# Nanobody designs against molybdenum cofactor cytidylyltransferase

The target was molybdenum cofactor cytidylyltransferase from an Acidobacteriota bacterium.

Target sequence: MKRVAGLILAAGKSERMGSPKPLLRIYGRTFLEHIASEAQQSNLTEVKIVLGFRAELILERLPQLRQYVIINPKYEKGQLSSLISGLKTLEGASLDGVMPFLVDHPFVNRQLINQLVDSFSNHDNPIVTPTYRKKRGHPLIFGDELFPELLNAPVDQGAQVVVRKYQDKILHVETDEAGILLDIDTPKAYQEYVLNRRTLNGD

Starting nanobody, numbered sequentially along the chain: QVQLVESGGGLVQSGDSLRLSCTASGRDISFFFMGWYRQAPGKRRELVADIIPGLGPDYADSVKGRFTISRDNTKDTVYLQMNSLKPEDTAVYYCNALDVFEKQQYWGKGTQVTVSS

Backbone model:
């Protein structure tokens, strides 16, 4: 089994309904708690959380996560800066890959994570992505051969520059998980209907 | 437009099992947040269980451990397996589908479940 670390990218300056995205809730858990719980109960070798914007508030609300947290004070440079910050803390861990999680994609579970890690372990592809009905989603795995390229990528262009460069070498893992295509920024009604689902009780 | 049709209700005795089905037509519901609600006479409609793509199912405390929600996206169908039924589970059970992209909620007409002592 290849050694893959999870990096939960939760440092960005993003709020919805007066709260940072990592603290938005579904089923009585915050997005950050849910993603961390599923990742920690998966076949990932280890899990780190990259915080930045309002990190103190997030850690006050979720003190049990403190031991997994890396602070990126330069989070305003973009999401790739947070990925780089996380990768640098993992140097010397003898990792075969990294699975970044985007906090605005909380629709993940340990079965999906394990399926991706298993597929990555059985193939030589430098990038693994899940698909649902042939549509590519999140999260993905970057192989360790791409770490130098990620570390040196222009932070203002993001990790997509690396993904596009290697698009012909992506292993697509077909799944039954429609959630890989969802995020909270896409469905306008999500925050009104899901966060207050009890109030949708036919009234 | 989505139409939801529930089936599988009936009259059973305490301790029995039932399996409810909710089949959708009109659109692909694989991205929808699906749920089961129930309403007993004189009571408010309450959430029983729901299932969101990519997340595990969630249950009301009163049914946790006895009921299981599942979905089959190839058949556009959601199921509610109800084990160890109690008289307190007597209600009309409604299927609910939430299209979060179109901000649209759909309800079925309901199926009666009656549990006798």
């Amino acid at each position: 089994m290849k050694r893959v670390a999870g990096l939960i990218l939760a440092a960005g300056k993003s709020e919805r309904m007066g709260s940072p995205k990592p603290l938005l809730r579904i089923y009585g858990r915050t997005f950050l708690e849910h993603i961390a719980s599923e990742a920690q109960q998966s076949n990932l070798t280890e899990v780190k959380i990259v915080l930045g914007f309002r990190a103190e508030l997030i850690l006050e609300r979720l003190p049990q996560l403190r031991q997994y947290v890396i602070i990126n004070p330069k989070y305003e440079k973009g999401q790739l800066s947070s990925l780089i910050s996380g990768l640098k803390t993992l140097e010397g861990a003898s990792l075969d890959g990294v699975m970044p999680f985007l906090v605005d994609h909380p629709f993940v579970n340990r079965q999906l994570i394990n399926q991706l890690v298993d597929s990555f372990s059985n193939h030589d592809n430098p990038i693994v992505t899940p698909t649902y009905r042939k549509k590519r989603g999140h999260p993905l795995i970057f192989g360790d051969e791409l770490f130098p390229e990620l570390l040196n990528a222009p932070v203002d262009q993001g990790a997509q520059v690396v993904v596009r460069k290697y698009q012909d070498k992506i292993l697509h893992v077909e799944t039954d998980e429609a959630g890989i295509l969802l995020d909270i920024d896409t469905p306008k009604a999500y925050q009104e209907y899901v966060l207050n689902r009890r109030t949708l009780n036919g009234d | 437009q989505v139409q939801l049709v529930e089936s599988g209700g009936g009259l059973v005795q305490s301790g029995d099992s039932l399996r409810l089905s909710c089949t959708a037509s009109g659109r692909d519901i694989s991205f929808f947040f699906m749920g089961w609600y129930r309403q007993a006479p004189g009571k408010r409609r309450e959430l029983v269980a729901d299932i969101i793509p990519g997340l595990g199912p969630d249950y009301a405390d009163s049914v946790k451990g006895r009921f299981t929600i599942s979905r089959d996206n190839t058949k556009d169908t959601v199921y509610l397996q109800m084990n160890s039924l109690k008289p307190e589970d007597t209600a009309v059970y409604y299927c609910n589908a939430l299209d979060v992209f179109e901000k649209q909620q759909y309800w079925g007409k309901g199926t009666q479940v009656t549990v006798s002592s």

All structures and effects on binding were computed, not measured.

## G54→D

Against the starting sequence, the G54→D variant lost on predicted affinity. In CDR2, G54 had made a backbone hydrogen bond to the target's N109, and the variant could not be placed reliably. A charged side chain may have been costly to bury beside the target loop carrying F107 and V108. Glycine stayed.

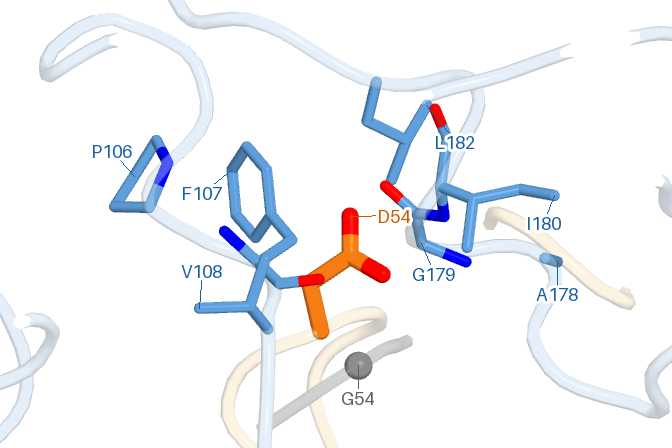
G54→D overlaid on the earlier pose near target P106, F107 and V108, with the old residue in gray, the new one in orange and target residues in blue. Throughout, dashed lines are the polar contacts of just the one model drawn; only those that persist from model to model count as bonds in the text.

## S30→I

The predicted outcome of S30→I was a loss of binding. S30, in CDR1, had rested against the target's Y132 and hydrogen-bonded to it. The variant gave no dependable pose, but isoleucine is bulkier and has no hydroxyl, so it probably could not fill the same role. Serine was retained.

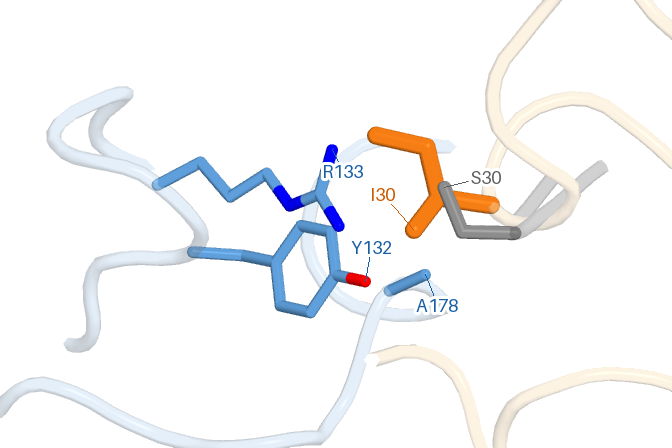
S30→I beside target Y132, R133 and A178.

## F31→G

F31→G was predicted to make the nanobody a tighter binder than the parent sequence. The CDR1 phenylalanine had packed against target Y132, A178, L181 and L182, whereas glycine only grazed Y132 and A178.

The interface rearranged around the gap. The binder's F33 left target Y190 for L182 and R197, its I52 lost target I26, its P53 lost target L182, and its R27 came near the like-charged target R133. Most tellingly, F101 in CDR3 moved from target T186 and P187 onto A178 and L181 while keeping L182. Removing one ring may therefore have let another occupy the same hydrophobic patch in a better overall fit. This design became the parent sequence.

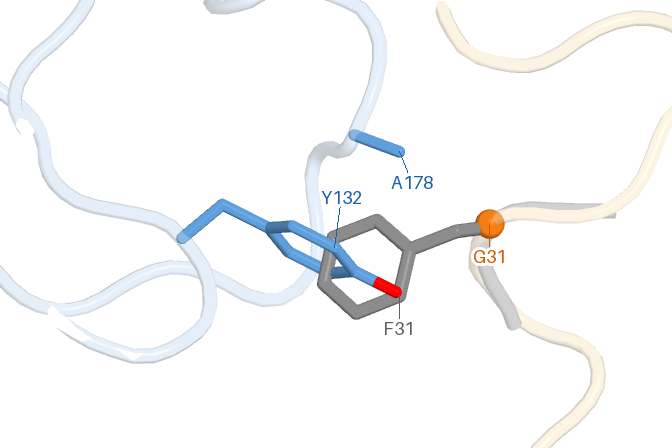
F31→G near target Y132 and A178, with the old binder overlaid on the new pose.

## L98→E

Against the parent sequence, the L98→E variant lost on computed affinity. L98, in CDR3, had made only light contact with the target's R197. Glutamate could in principle pair with that arginine, but no trustworthy pose emerged. The cost of burying a carboxylate may have outweighed any attraction, and leucine was kept.

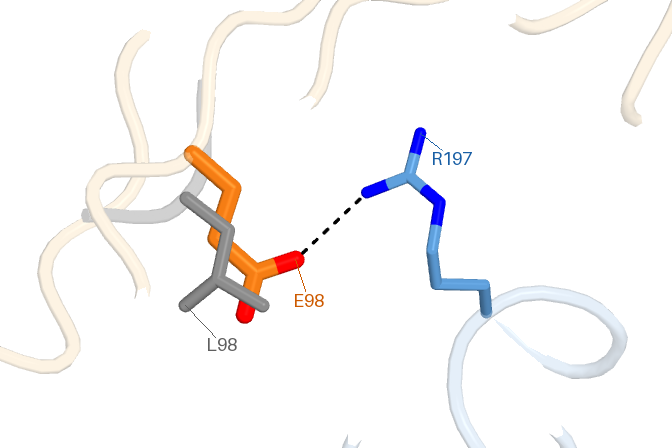
L98→E next to target R197.

## F101→A

The modelled outcome of F101→A was a large loss of binding. The binder's F101 had covered target A178, L181 and L182, and with alanine the complex could not be modelled with confidence. With F31 already gone, trimming this ring probably left the hydrophobic patch without an anchor. The substitution was dropped.

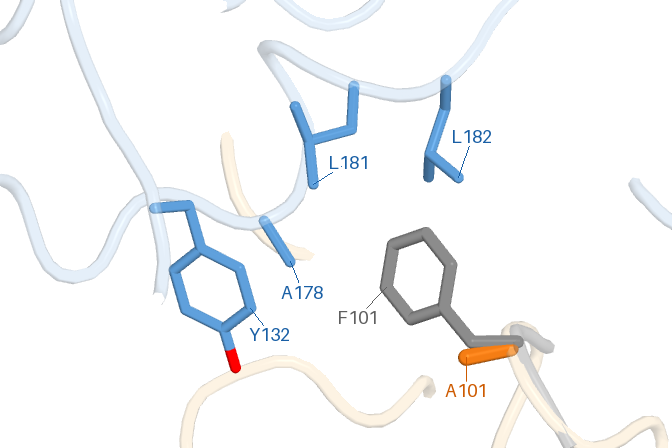
F101→A overlaid on the earlier pose, with target Y132, A178, L181 and L182.

## V100→I

V100→I was expected to leave binding neither tighter nor looser than in the parent sequence. V100, in CDR3, had packed against target L182 and Y193, and isoleucine kept only L182. The binder's R27 also moved away from target R133. A similar branched, nonpolar side chain seemed to be tolerated without adding anything, so valine remained.

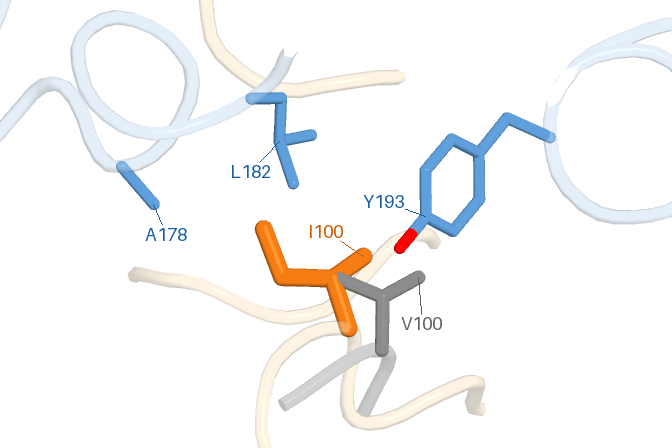
V100→I among target A178, L182 and Y193.

## G54→P + L55→I

Against the parent sequence, the G54→P + L55→I variant won on predicted affinity by a wide margin. In CDR2, G54 had only skimmed target H34, F107, V108, N109 and E177, while proline sat firmly on F107, V108 and N109. I55 kept the leucine's contacts with target I26, Y27, H34 and F107 and added P106.

Elsewhere, the binder gained a hydrogen bond from S30 to target R133, a salt bridge from framework R44 to target D203, and a backbone hydrogen bond between D50 and target Y27. Its R27 moved clear of target R133, and its V100 stopped packing on target Y193.

Proline offers a compact nonpolar surface and restricts the backbone, and isoleucine branches close to the backbone, so the pair plausibly gave a stiffer loop that fitted this largely hydrophobic surface. Neither was tested alone, so the credit could not be divided. Both entered the parent sequence.

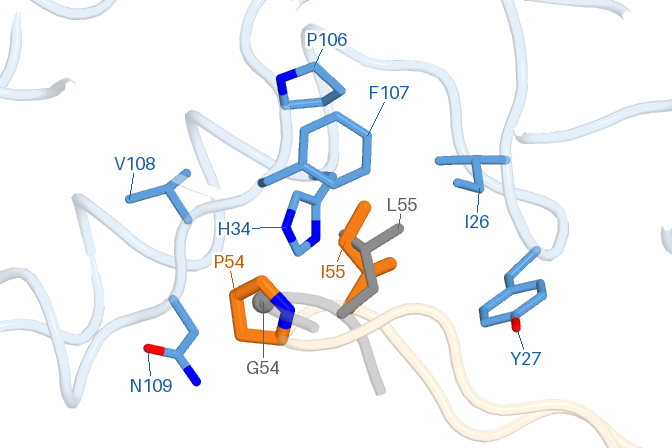
G54→P + L55→I against target I26, Y27, H34 and the P106–N109 loop.

## L98→F

The predicted outcome of L98→F was no real change in binding. The binder's L98 had brushed target E192, Y193 and R197, and the larger ring packed against E192 and Y193. However, the binder's F101 lost contact with target L182, so the new packing may have been offset nearby. The parent sequence was unchanged.

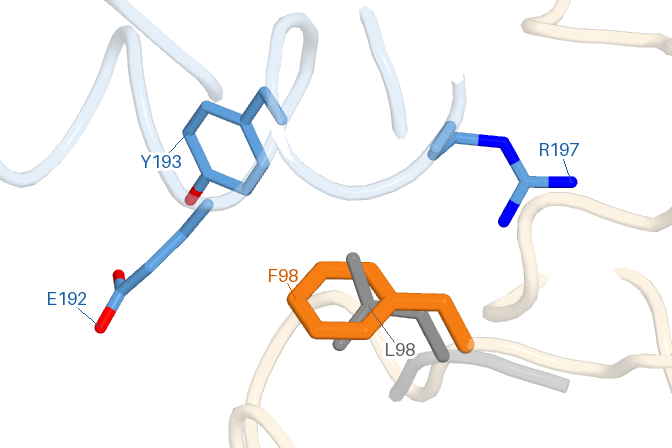
L98→F beside target E192, Y193 and R197.

## G56→R + L98→F

G56→R + L98→F was computed to bind about as tightly as the parent sequence. G56, in CDR2, had lain just within reach of target Y27. Arginine formed a salt bridge with target E38 but also approached the target's positively charged R29 and R110. F98 replaced the leucine's light contacts with packing on target Y193. The binder's R45 gained contact with target G202, while its S30 lost the bond to target R133 and its F101 again left target L182.

Since L98→F had been neutral alone, the arginine appeared to add little, perhaps because attraction and repulsion cancelled. Neither substitution was kept.

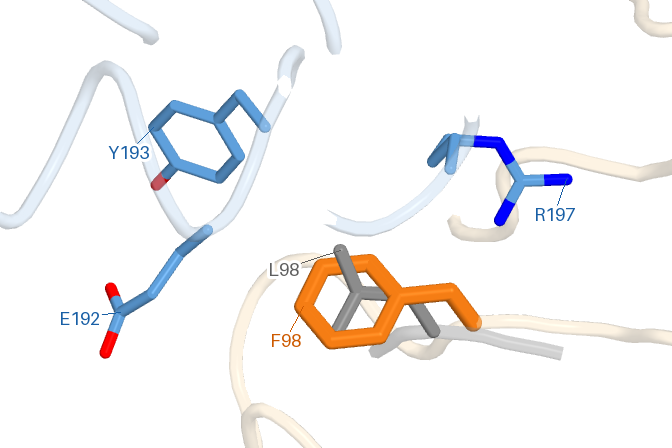
The L98→F half of this design, with target E192, Y193 and R197.

## P54→G + V100→P

Against the parent sequence, the P54→G + V100→P variant lost heavily on predicted affinity. Glycine gave up the proline's packing on target F107, V108 and N109, leaving only glancing contacts in that area. P100 packed on target L182 and Y193 but lacked the valine's backbone hydrogen bond to Y193. The binder also lost the R44 salt bridge to target D203, the D50 backbone bond to target Y27 and a hydrogen bond from N96 to target R197.

A looser CDR2 or a constrained CDR3 backbone could each have been responsible. The pair was discarded.

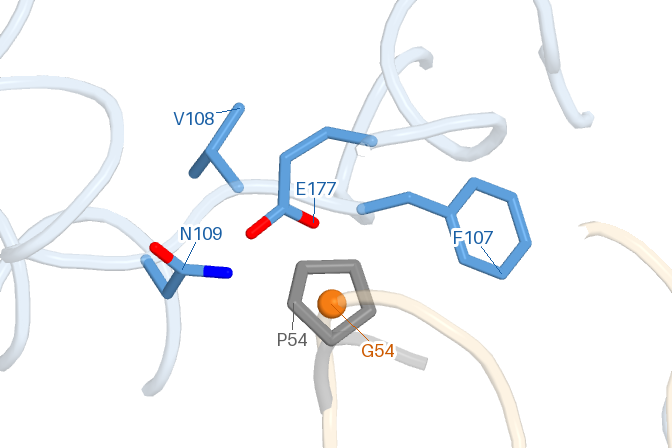
The P54→G half of this design, with target F107, V108, N109 and E177.

## F101→R

The computed outcome of F101→R was a steep loss of binding. In the parent sequence, F101 lay against target Y132, A178, L181 and L182. Arginine left all of them and settled against the target's K135, a residue of like charge. The binder's V100 picked up target A178, but its R44 salt bridge and D50 backbone bond disappeared. Trading hydrophobic burial for charge repulsion was the likely cause, and phenylalanine stayed.

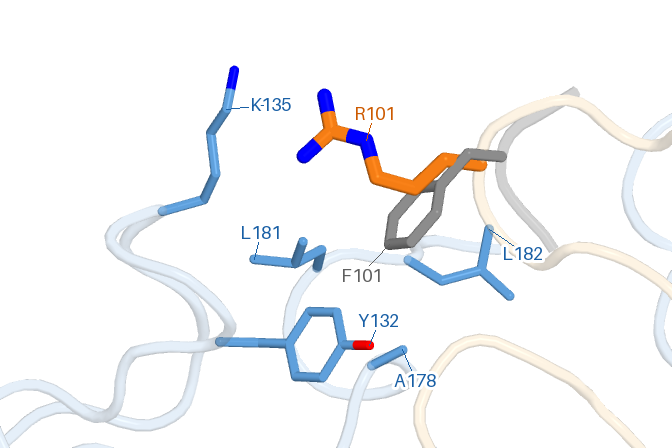
F101→R with target Y132, K135, A178, L181 and L182.

## F101→M

F101→M was predicted to make the nanobody a much looser binder than the parent sequence. Methionine kept target L181 and reached K135, but gave up Y132, A178 and L182. The binder's V100 again gained target A178, while its S30 lost the bond to target R133 and its R44 lost the salt bridge. Together with the alanine and arginine results, this suggested that the site needed a broad, flat ring and that hydrophobicity alone was not enough. Methionine was not adopted.

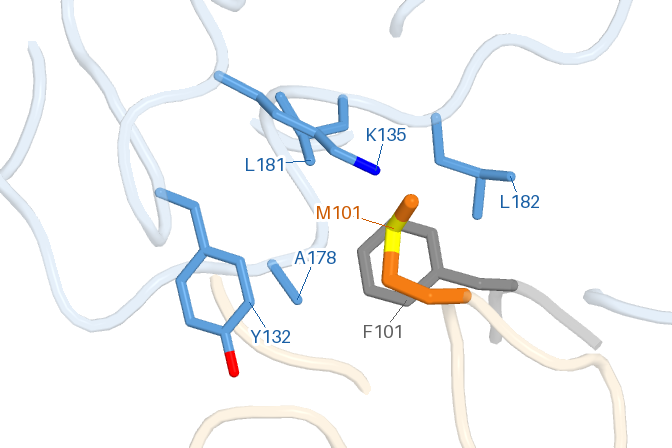
F101→M with target Y132, K135, A178, L181 and L182.

## V100→W

Against the parent sequence, the V100→W variant lost badly on modelled affinity. The binder's V100 had packed on target L182 and made a backbone hydrogen bond to Y193, and the tryptophan variant had no reliable pose. Because isoleucine had been tolerated earlier, the much larger indole was probably too big for the space. Valine was retained.

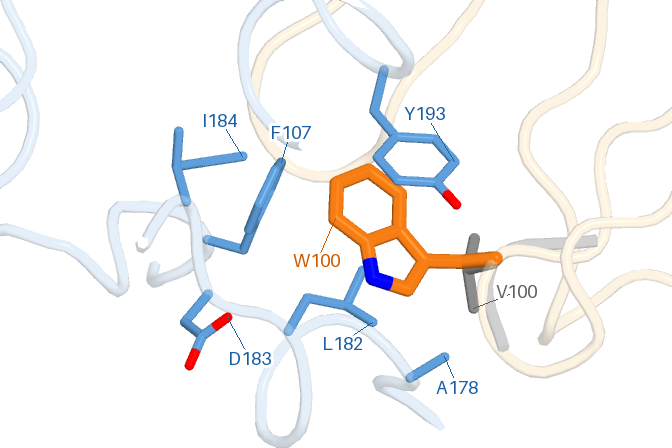
V100→W among target F107, A178, L182, I184 and Y193.

## P57→T

The predicted outcome of P57→T was a gain in binding. Both the old and new CDR2 residues made only marginal contact with target Y27, and the binder lost its S30 bond to target R133 and its D50 backbone bond to Y27. The contacts did not explain the gain, although removing a proline may have let the loop relax. This design became the parent sequence.

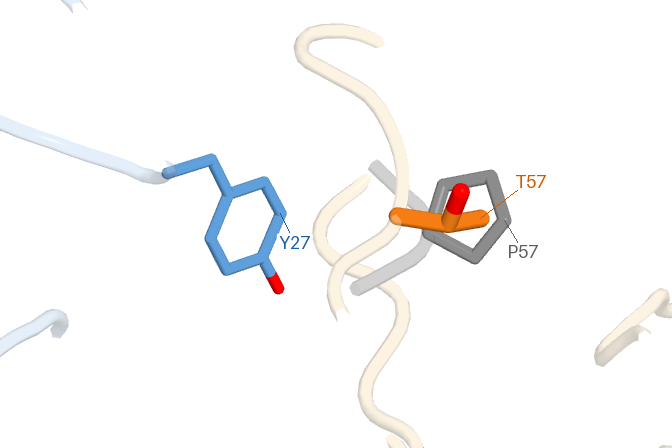
P57→T next to target Y27.

## M34→L + P54→A

M34→L + P54→A was expected to make the nanobody a looser binder than the parent sequence. In CDR1, L34 kept the methionine's backbone hydrogen bond to target R197. A54 still packed on target F107, V108 and N109, but its backbone bonded to H34 instead of N109. The binder gained packing from I52 on target I26 and from V100 on target Y193, plus a salt bridge from D99 to target R133. It lost the D28 salt bridge to R133 and all of S30's contact with target Y132.

The weakened CDR1 contacts or the loss of proline's rigidity may have mattered, but neither substitution was isolated. Neither was carried forward.

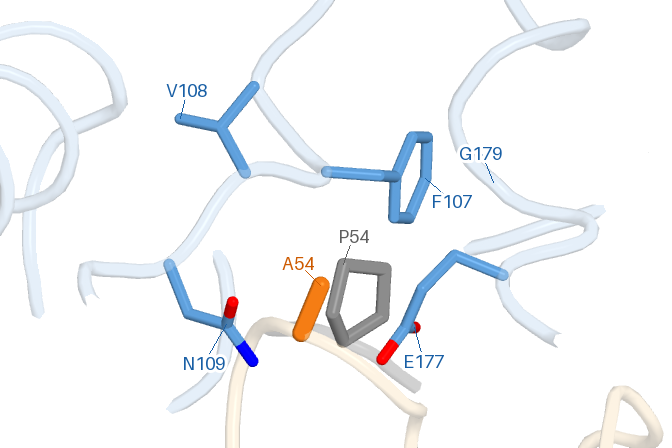
The P54→A half of this design, with target F107, V108, N109 and E177.

## Final sequence

The best design carried F31→G + G54→P + L55→I + P57→T. It had a confidently modelled interface and was predicted to bind far better than the starting nanobody.

Final nanobody: QVQLVESGGGLVQSGDSLRLSCTASGRDISGFFMGWYRQAPGKRRELVADIIPPIGTDYADSVKGRFTISRDNTKDTVYLQMNSLKPEDTAVYYCNALDVFEKQQYWGKGTQVTVSS

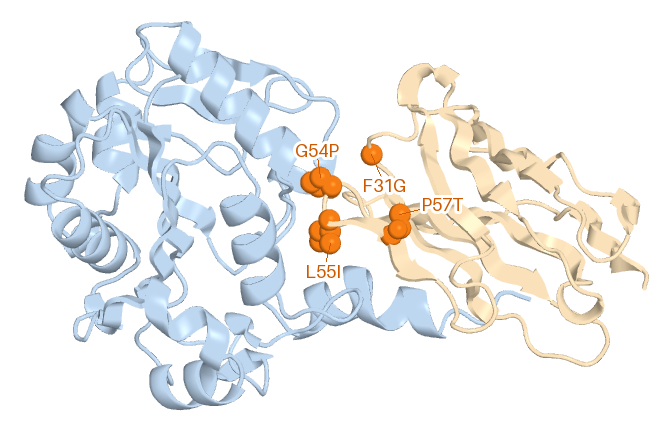
The final complex, with the target in pale blue, the binder in pale orange and side chains that differ from the start as orange spheres.

## What the predictions favored

The predictions favored a binder that covered two largely hydrophobic areas of the target. The patch formed by Y132, A178, L181 and L182 was best served by phenylalanine at binder position 101, with glycine making room at 31 and a modest branched residue at 100. The surface formed by I26, Y27, H34 and P106–N109 suited proline at binder position 54 together with isoleucine at 55, and threonine was preferred to proline at 57.

Polar contacts surrounded this core. In the final model, the binder's S30 hydrogen-bonded to target Y132 and D176, and its D50 engaged target Y27 and R197. Binder D28, D58, R71 and K103 formed salt bridges with target R133, R198, E177 and E192 respectively, though these pairings were not tested directly.

The predictions argued against replacing the binder's F101 with a small, flexible or charged residue, and against tryptophan at 100, isoleucine at 30 and acidic side chains at 54 or 98. A larger ring at 98, with or without arginine at 56, added contacts but brought no predicted benefit.